Target, an ACB domain-containing protein: MANTGCQVTARAAICRFARFSVSRFLINLYTMSLDERFNKAAENVKNLKSKPSDEDLLELYGLFKQATVGDVNTSAPGLLDLKGKAKWNAWNGRKGLSQDQAKEQYIAKADSLVSSLGLA

Starting design, a 70-residue minibinder: DSSSTEALELLFEAYMDLYFFQQEKEDGEVDPREVKKTLKEFRKRAKRINLSDEDREEFDQLEAGFENLI

The site was largely helical, with the target's Phe38, Ala42, Val45, Leu57, Tyr61, Phe64 and Tyr106 forming a hydrophobic surface among the charges of Lys46, Lys51, Asp54, Lys65, Lys83 and Lys87. The binder met it mainly through its first helix. All structures and binding outcomes described here were computed, not measured. Each round made replacements in the baseline, the best binder up to that point.

Round 1 introduced Glu9Ile, Gln23Arg and Asp27Arg. Glu9 had lain against target Phe64 and hydrogen-bonded to Thr68, Gln23 had grazed target Lys51, and Asp27 had lacked a steady partner. The result was a better predicted binder, which became the baseline. Ile9 kept the packing, both arginines formed salt bridges with target Asp54, and Arg23 hydrogen-bonded to the backbone of target Pro52. Charge pairing and a nonpolar neighbor for Phe64 may both have helped.

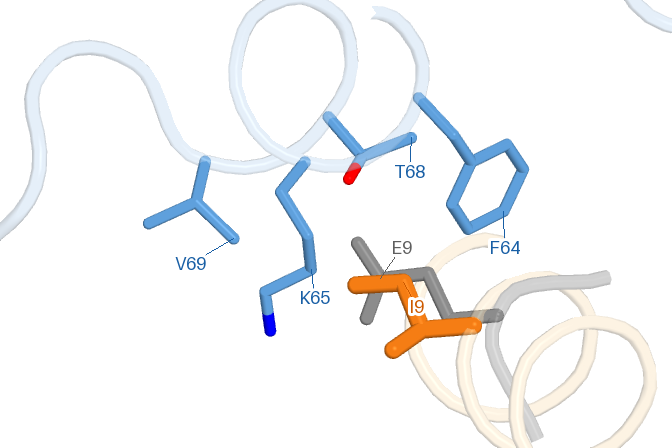
Glu9Ile, with the old side chain gray, the new one orange, and target Phe64, Lys65, Thr68 and Val69 blue. Each close-up shows one of several predicted models, with close polar atoms joined by dashes; a bond that most other predictions lack is treated as absent in the text.

Round 2 tried Leu8Ile, Phe20Ser and Glu34Tyr. Leu8 had touched target Phe64, Phe20 had covered target Asp54, Leu57 and Leu58, and Glu34 had sat unengaged in the second helix. Against the baseline, predicted binding was far weaker. No reliable pose emerged, though serine plausibly offered the leucines too little hydrophobic surface.

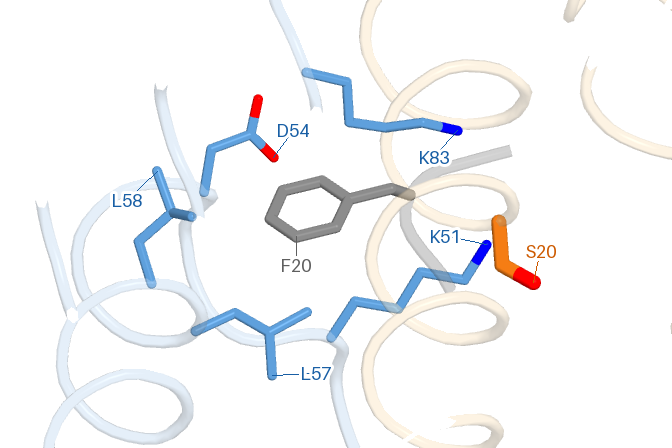
Phe20Ser, overlaid on the baseline pose near target Asp54, Leu57 and Leu58.

Round 3 combined Ile9Leu, Phe12Arg and Glu34Gln. Ile9 had rested on target Phe64 and Thr68, and Phe12 on target Val45, Phe64 and Tyr106. The modelled consequence for complex formation was a large loss. Leu9 preserved its contacts and Gln34 brushed target Asp81, but Arg12 left Val45 and Tyr106 and approached target Lys46, where like charges probably repelled.

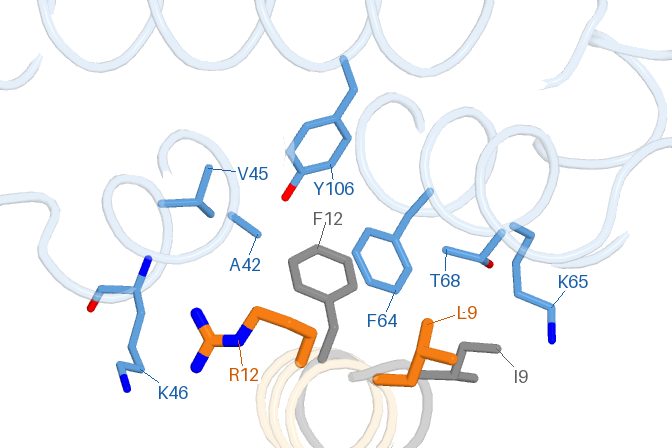
Phe12Arg and Ile9Leu with target Lys46, Phe64, Thr68 and Tyr106.

Round 4 made Ile9Ala, Glu13Asp and Glu24Lys. A turn beyond Ile9, Glu13 had touched target Tyr61 and paired with Lys65, while Glu24 had skimmed target Lys83. The prediction was a far worse binder. It adopted another pose, with none of the new residues steadily engaged, perhaps because alanine was too short to hold target Phe64 and Thr68.

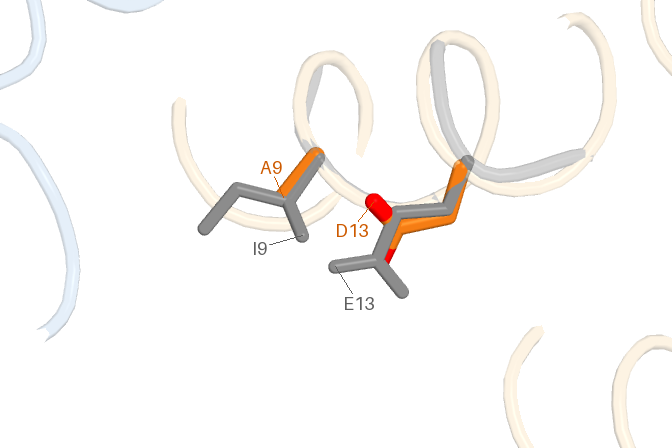
Ile9Ala and Glu13Asp, with the baseline binder overlaid on the variant's pose.

Round 5 tested Phe12Tyr, Glu13Met and Phe21His. Phe12 had occupied the hydrophobic surface, Glu13 had paired with target Lys65, and Phe21 had leaned on target Lys83. Computed binding was much weaker than the baseline's. The binder could not be placed reliably, so contacts gave no explanation, although methionine could not have kept the salt bridge.

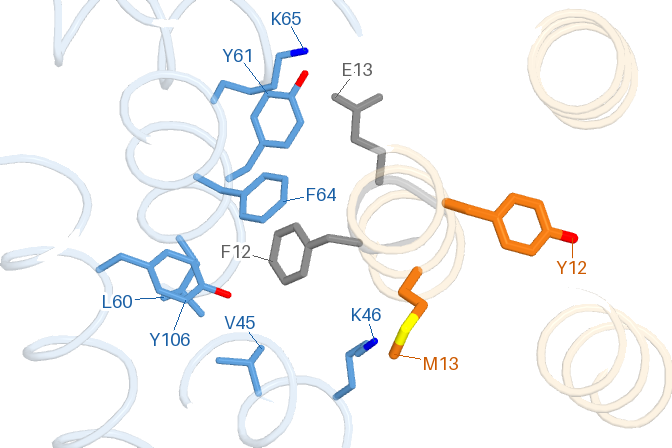
Glu13Met and Phe12Tyr, overlaid on the baseline pose near target Phe64, Lys65 and Tyr106.

Round 6 joined Phe12Tyr to Phe20Met and Phe21Arg, replacing rings that had touched target Phe64, Leu57 and Lys83, respectively. Complex formation showed a predicted loss. In an altered pose, Tyr12 packed broadly and hydrogen-bonded to target Tyr106, but Met20 moved to target Asn39 and Arg21 disengaged. One well-seated residue apparently could not offset contacts lost farther along the helix.

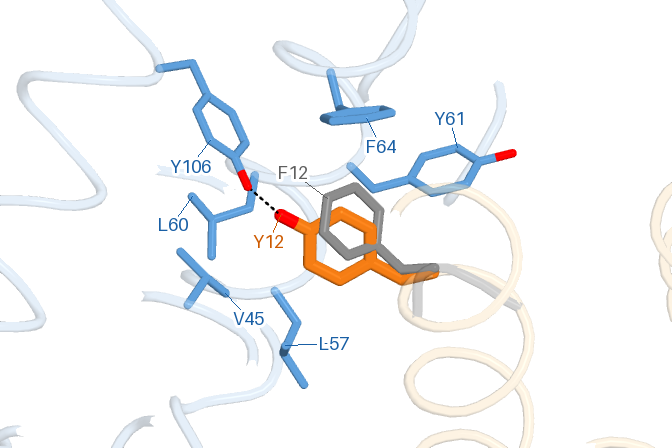
Phe12Tyr near target Tyr61, Phe64 and Tyr106, with the baseline binder overlaid on the variant's pose.

Round 7 brought Phe12Met, Glu13Thr and Arg27Lys. Besides the Phe12 ring, this replaced the partners of target Lys65 and Asp54. A much worse binder was predicted. Its pose was uncertain, but losing aromatic packing and the acid at position 13 was a possible cause.

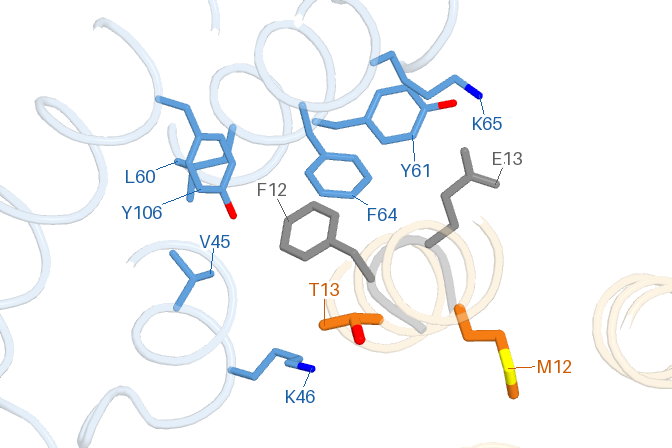
Phe12Met and Glu13Thr, overlaid on the baseline pose near target Tyr61, Phe64 and Lys65.

Round 8 introduced Tyr15Arg, Phe20Leu and Glu58Asp. Tyr15 had hydrogen-bonded to the backbone of target Val45 and lain along Lys46, which also paired with Glu58 of the binder's third helix. Phe20 had covered the target's leucines. Relative to the baseline, expected binding was far weaker. No dependable pose resulted, though Arg15 may have been repelled by Lys46.

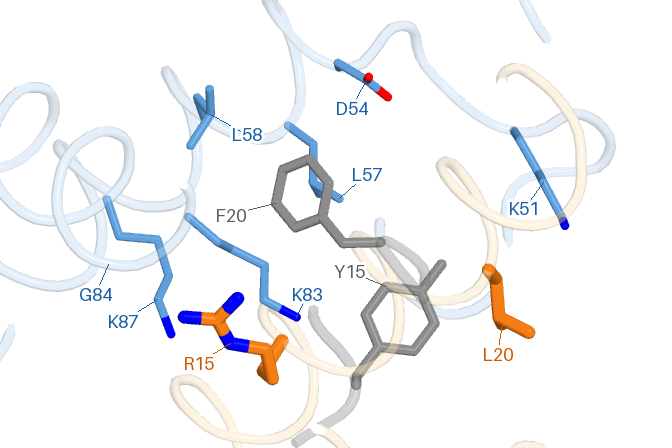
Tyr15Arg and Phe20Leu, overlaid on the baseline pose with target Asp54, Leu57 and Lys83.

Round 9 tried Phe12Trp, Phe20Lys and Glu34Asn, again replacing the rings on target Phe64 and Leu57 and the unengaged glutamate. The computed effect on complex formation was a large loss. The placement was unresolved; extra bulk at position 12 or a charge beside the target's leucines might have been responsible.

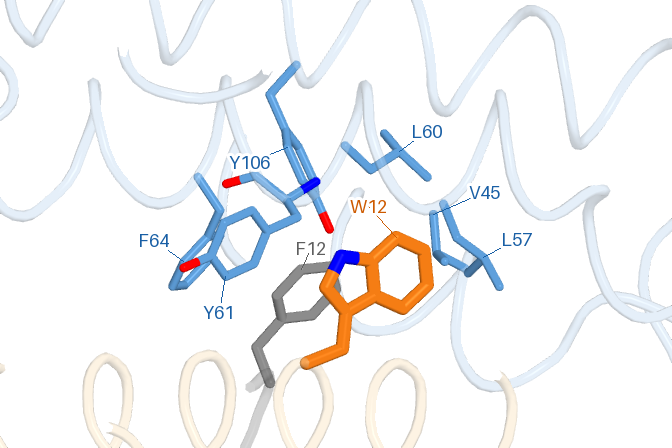
Phe12Trp with target Val45, Leu60, Phe64 and Tyr106.

Round 10 combined Phe12His, Glu13Asp and Met16Ile. Phe12 had contacted target Val45, Phe64 and Tyr106, Glu13 target Tyr61 and Lys65, and Met16 target Leu57 and Tyr61. This gave a far better predicted binder, and all three replacements entered the baseline. His12 stayed against Phe64 and hydrogen-bonded to Tyr106, Asp13 retained the salt bridge, and Ile16 rested on Tyr61. The binder's Tyr19 also gained a hydrogen bond to the backbone of target Val45, and its Gln22 and Arg23 reached target Lys51. More compact side chains may have let the helix settle, although no replacement could be credited alone.

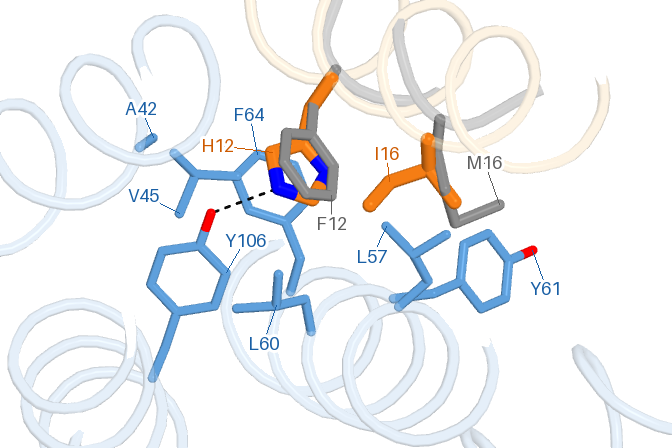
Phe12His and Met16Ile with target Leu57, Tyr61, Phe64 and Tyr106.

Round 11 made Ile9Val, Gln22Lys and Glu26Leu. Ile9 had sat by target Phe64, while Gln22 and Glu26 had touched target Lys51, the latter through a salt bridge. Modelled binding was far weaker than the baseline's. The pose changed, taking Val9 to target Leu57 and leaving Lys22 and Leu26 unengaged. Removing an acid and adding a base near Lys51 probably contributed.

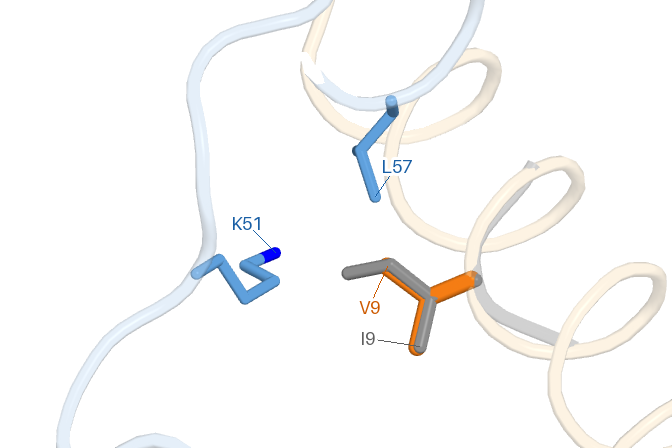
Ile9Val near target Lys51 and Leu57, with the baseline binder overlaid on the variant's pose.

Round 12 tested Leu8Ala, His12Lys and Tyr19Ile. Leu8 had touched target Phe64, His12 target Phe64 and Tyr106, and Tyr19 target Val45, Lys51, Pro52 and Leu57. Essentially no difference in complex formation was predicted, and the baseline stood. Ala8 and Lys12 still reached Phe64, and Ile19 kept Lys51 and Leu57. The binder's Asp13 traded its salt bridge for a hydrogen bond to target Tyr61. Such rearrangement may have compensated, and the bond to Tyr106 appeared dispensable.

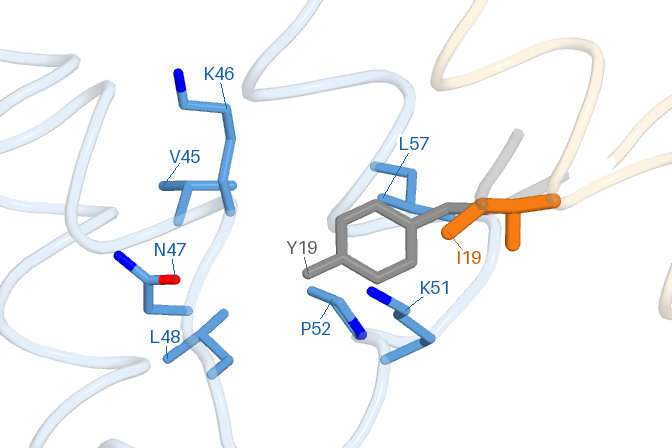
Tyr19Ile with target Val45, Lys51, Pro52 and Leu57.

Round 13 brought Leu8Phe, Phe20Leu and Arg23Asn. Leu8 had touched target Phe64, Phe20 target Asp54, Leu57, Leu58 and Lys83, and Arg23 the target stretch from Lys51 to Asp54. The prediction was a better binder, which became the baseline. Phe8 extended to target Phe38, Asn39 and Ala42, Leu20 gave up only Leu58, and Asn23 hydrogen-bonded to Asp54 and the Pro52 backbone. Broader packing at position 8 was a likely contributor, and leucine at position 20 now seemed an insufficient explanation for round 8.

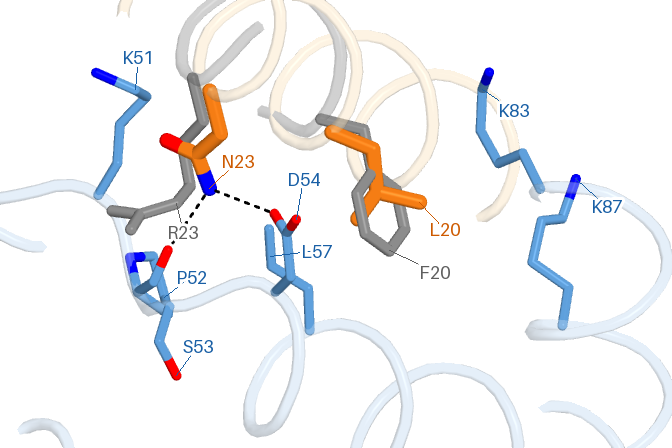
Phe20Leu and Arg23Asn with target Pro52, Asp54, Leu57 and Lys83.

Round 14 tried Ile16Tyr, Phe21Ile and Glu26Gln. Ile16 had lain on target Leu57 and Tyr61, Phe21 had met target Lys83, and Glu26 had paired with target Lys51. Against the baseline, computed binding was much weaker. Tyr16 took over the hydrogen bond to target Tyr106, apparently crowding the binder's His12 aside, while Ile21 and Gln26 largely lost contact.

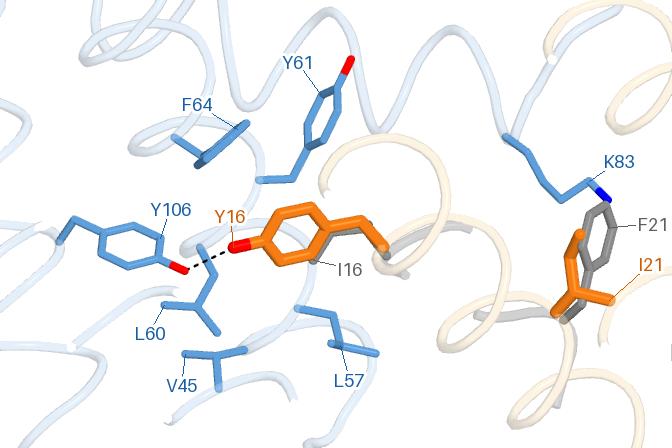
Ile16Tyr and Phe21Ile with target Tyr61, Lys83 and Tyr106.

Round 15 combined Phe8Ile, His12Trp and Tyr15Asp. Phe8 had spanned target Phe38 and Phe64, His12 had bonded to target Tyr106, and Tyr15 had flanked target Lys46. Complex formation suffered a large predicted loss. Ile8 and Asp15 scarcely reached the target, and Trp12 packed without the hydrogen bond. Thinner packing on either side of a bulky ring was the probable cost.

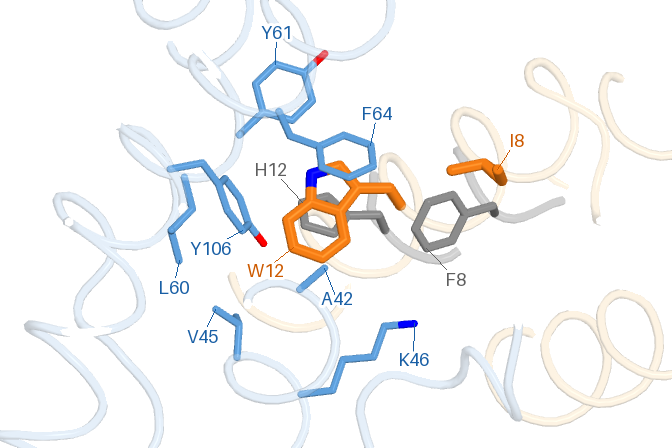
His12Trp and Phe8Ile with target Ala42, Phe64 and Tyr106.

Round 16 made Ile9Asp, Tyr15Asp and Asn23Tyr. Ile9 had touched target Phe64 and Thr68, Tyr15 target Lys46, and Asn23 target Pro52 and Asp54. A far worse binder was predicted. The pose shifted, bringing Asp9 to target Lys51, Asp15 to target Lys65 and Tyr23 loosely to target Asp35 and Asn39. The cost of burying an acid against Phe64 may have encouraged the move.

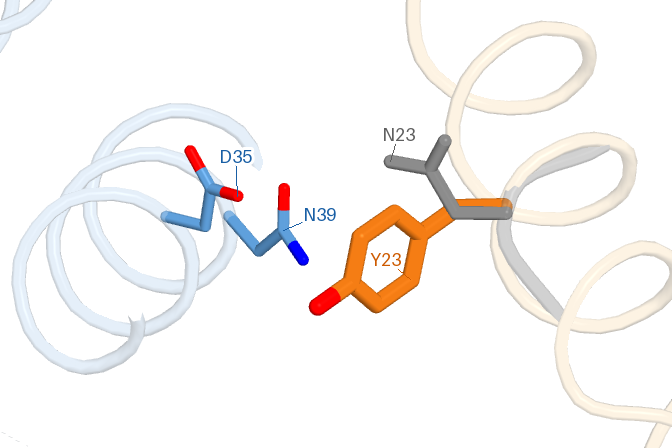
Asn23Tyr near target Asp35 and Asn39, with the baseline binder overlaid on the variant's pose.

The best design came from round 13 and carried Leu8Phe, Glu9Ile, Phe12His, Glu13Asp, Met16Ile, Phe20Leu, Gln23Asn and Asp27Arg. It was predicted to bind far better than the start, through a confidently modelled interface.

Final design: DSSSTEAFILLHDAYIDLYLFQNEKERGEVDPREVKKTLKEFRKRAKRINLSDEDREEFDQLEAGFENLI

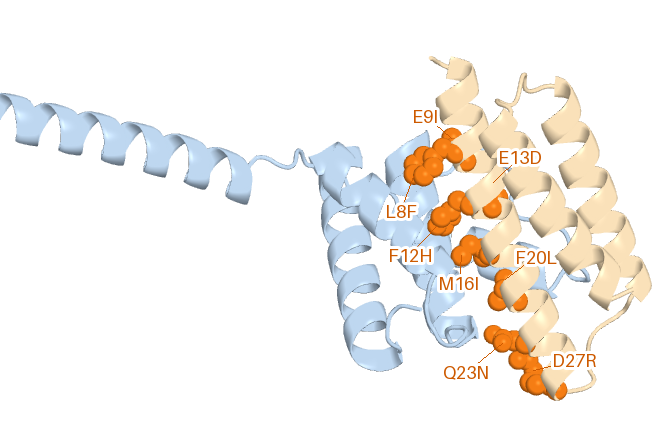
The final complex, with the target pale blue, the binder pale orange and side chains that differ from the start as orange spheres.

For this target, the predictions favored a helix with a mostly hydrophobic face: a broad ring at binder position 8 and isoleucine at 9 around target Phe64, a compact hydrogen-bonding ring at 12 by target Tyr106, and nonpolar side chains of moderate size at 16 and 20 over target Leu57. Aromatics at 15, 19 and 21 lay along the target's lysines. Around these, acids at 13, 17, 24, 26 and 58 paired with lysines, while a hydrogen-bond donor at 23 and arginine at 27 met target Asp54.

Because replacements came in groups, the cautions remained inferences. The predictions disfavored designs with larger rings at 12 or 16, shorter side chains at 9, a charge at 15, a polar residue at 20, or no acid opposite target Lys51 or Lys65.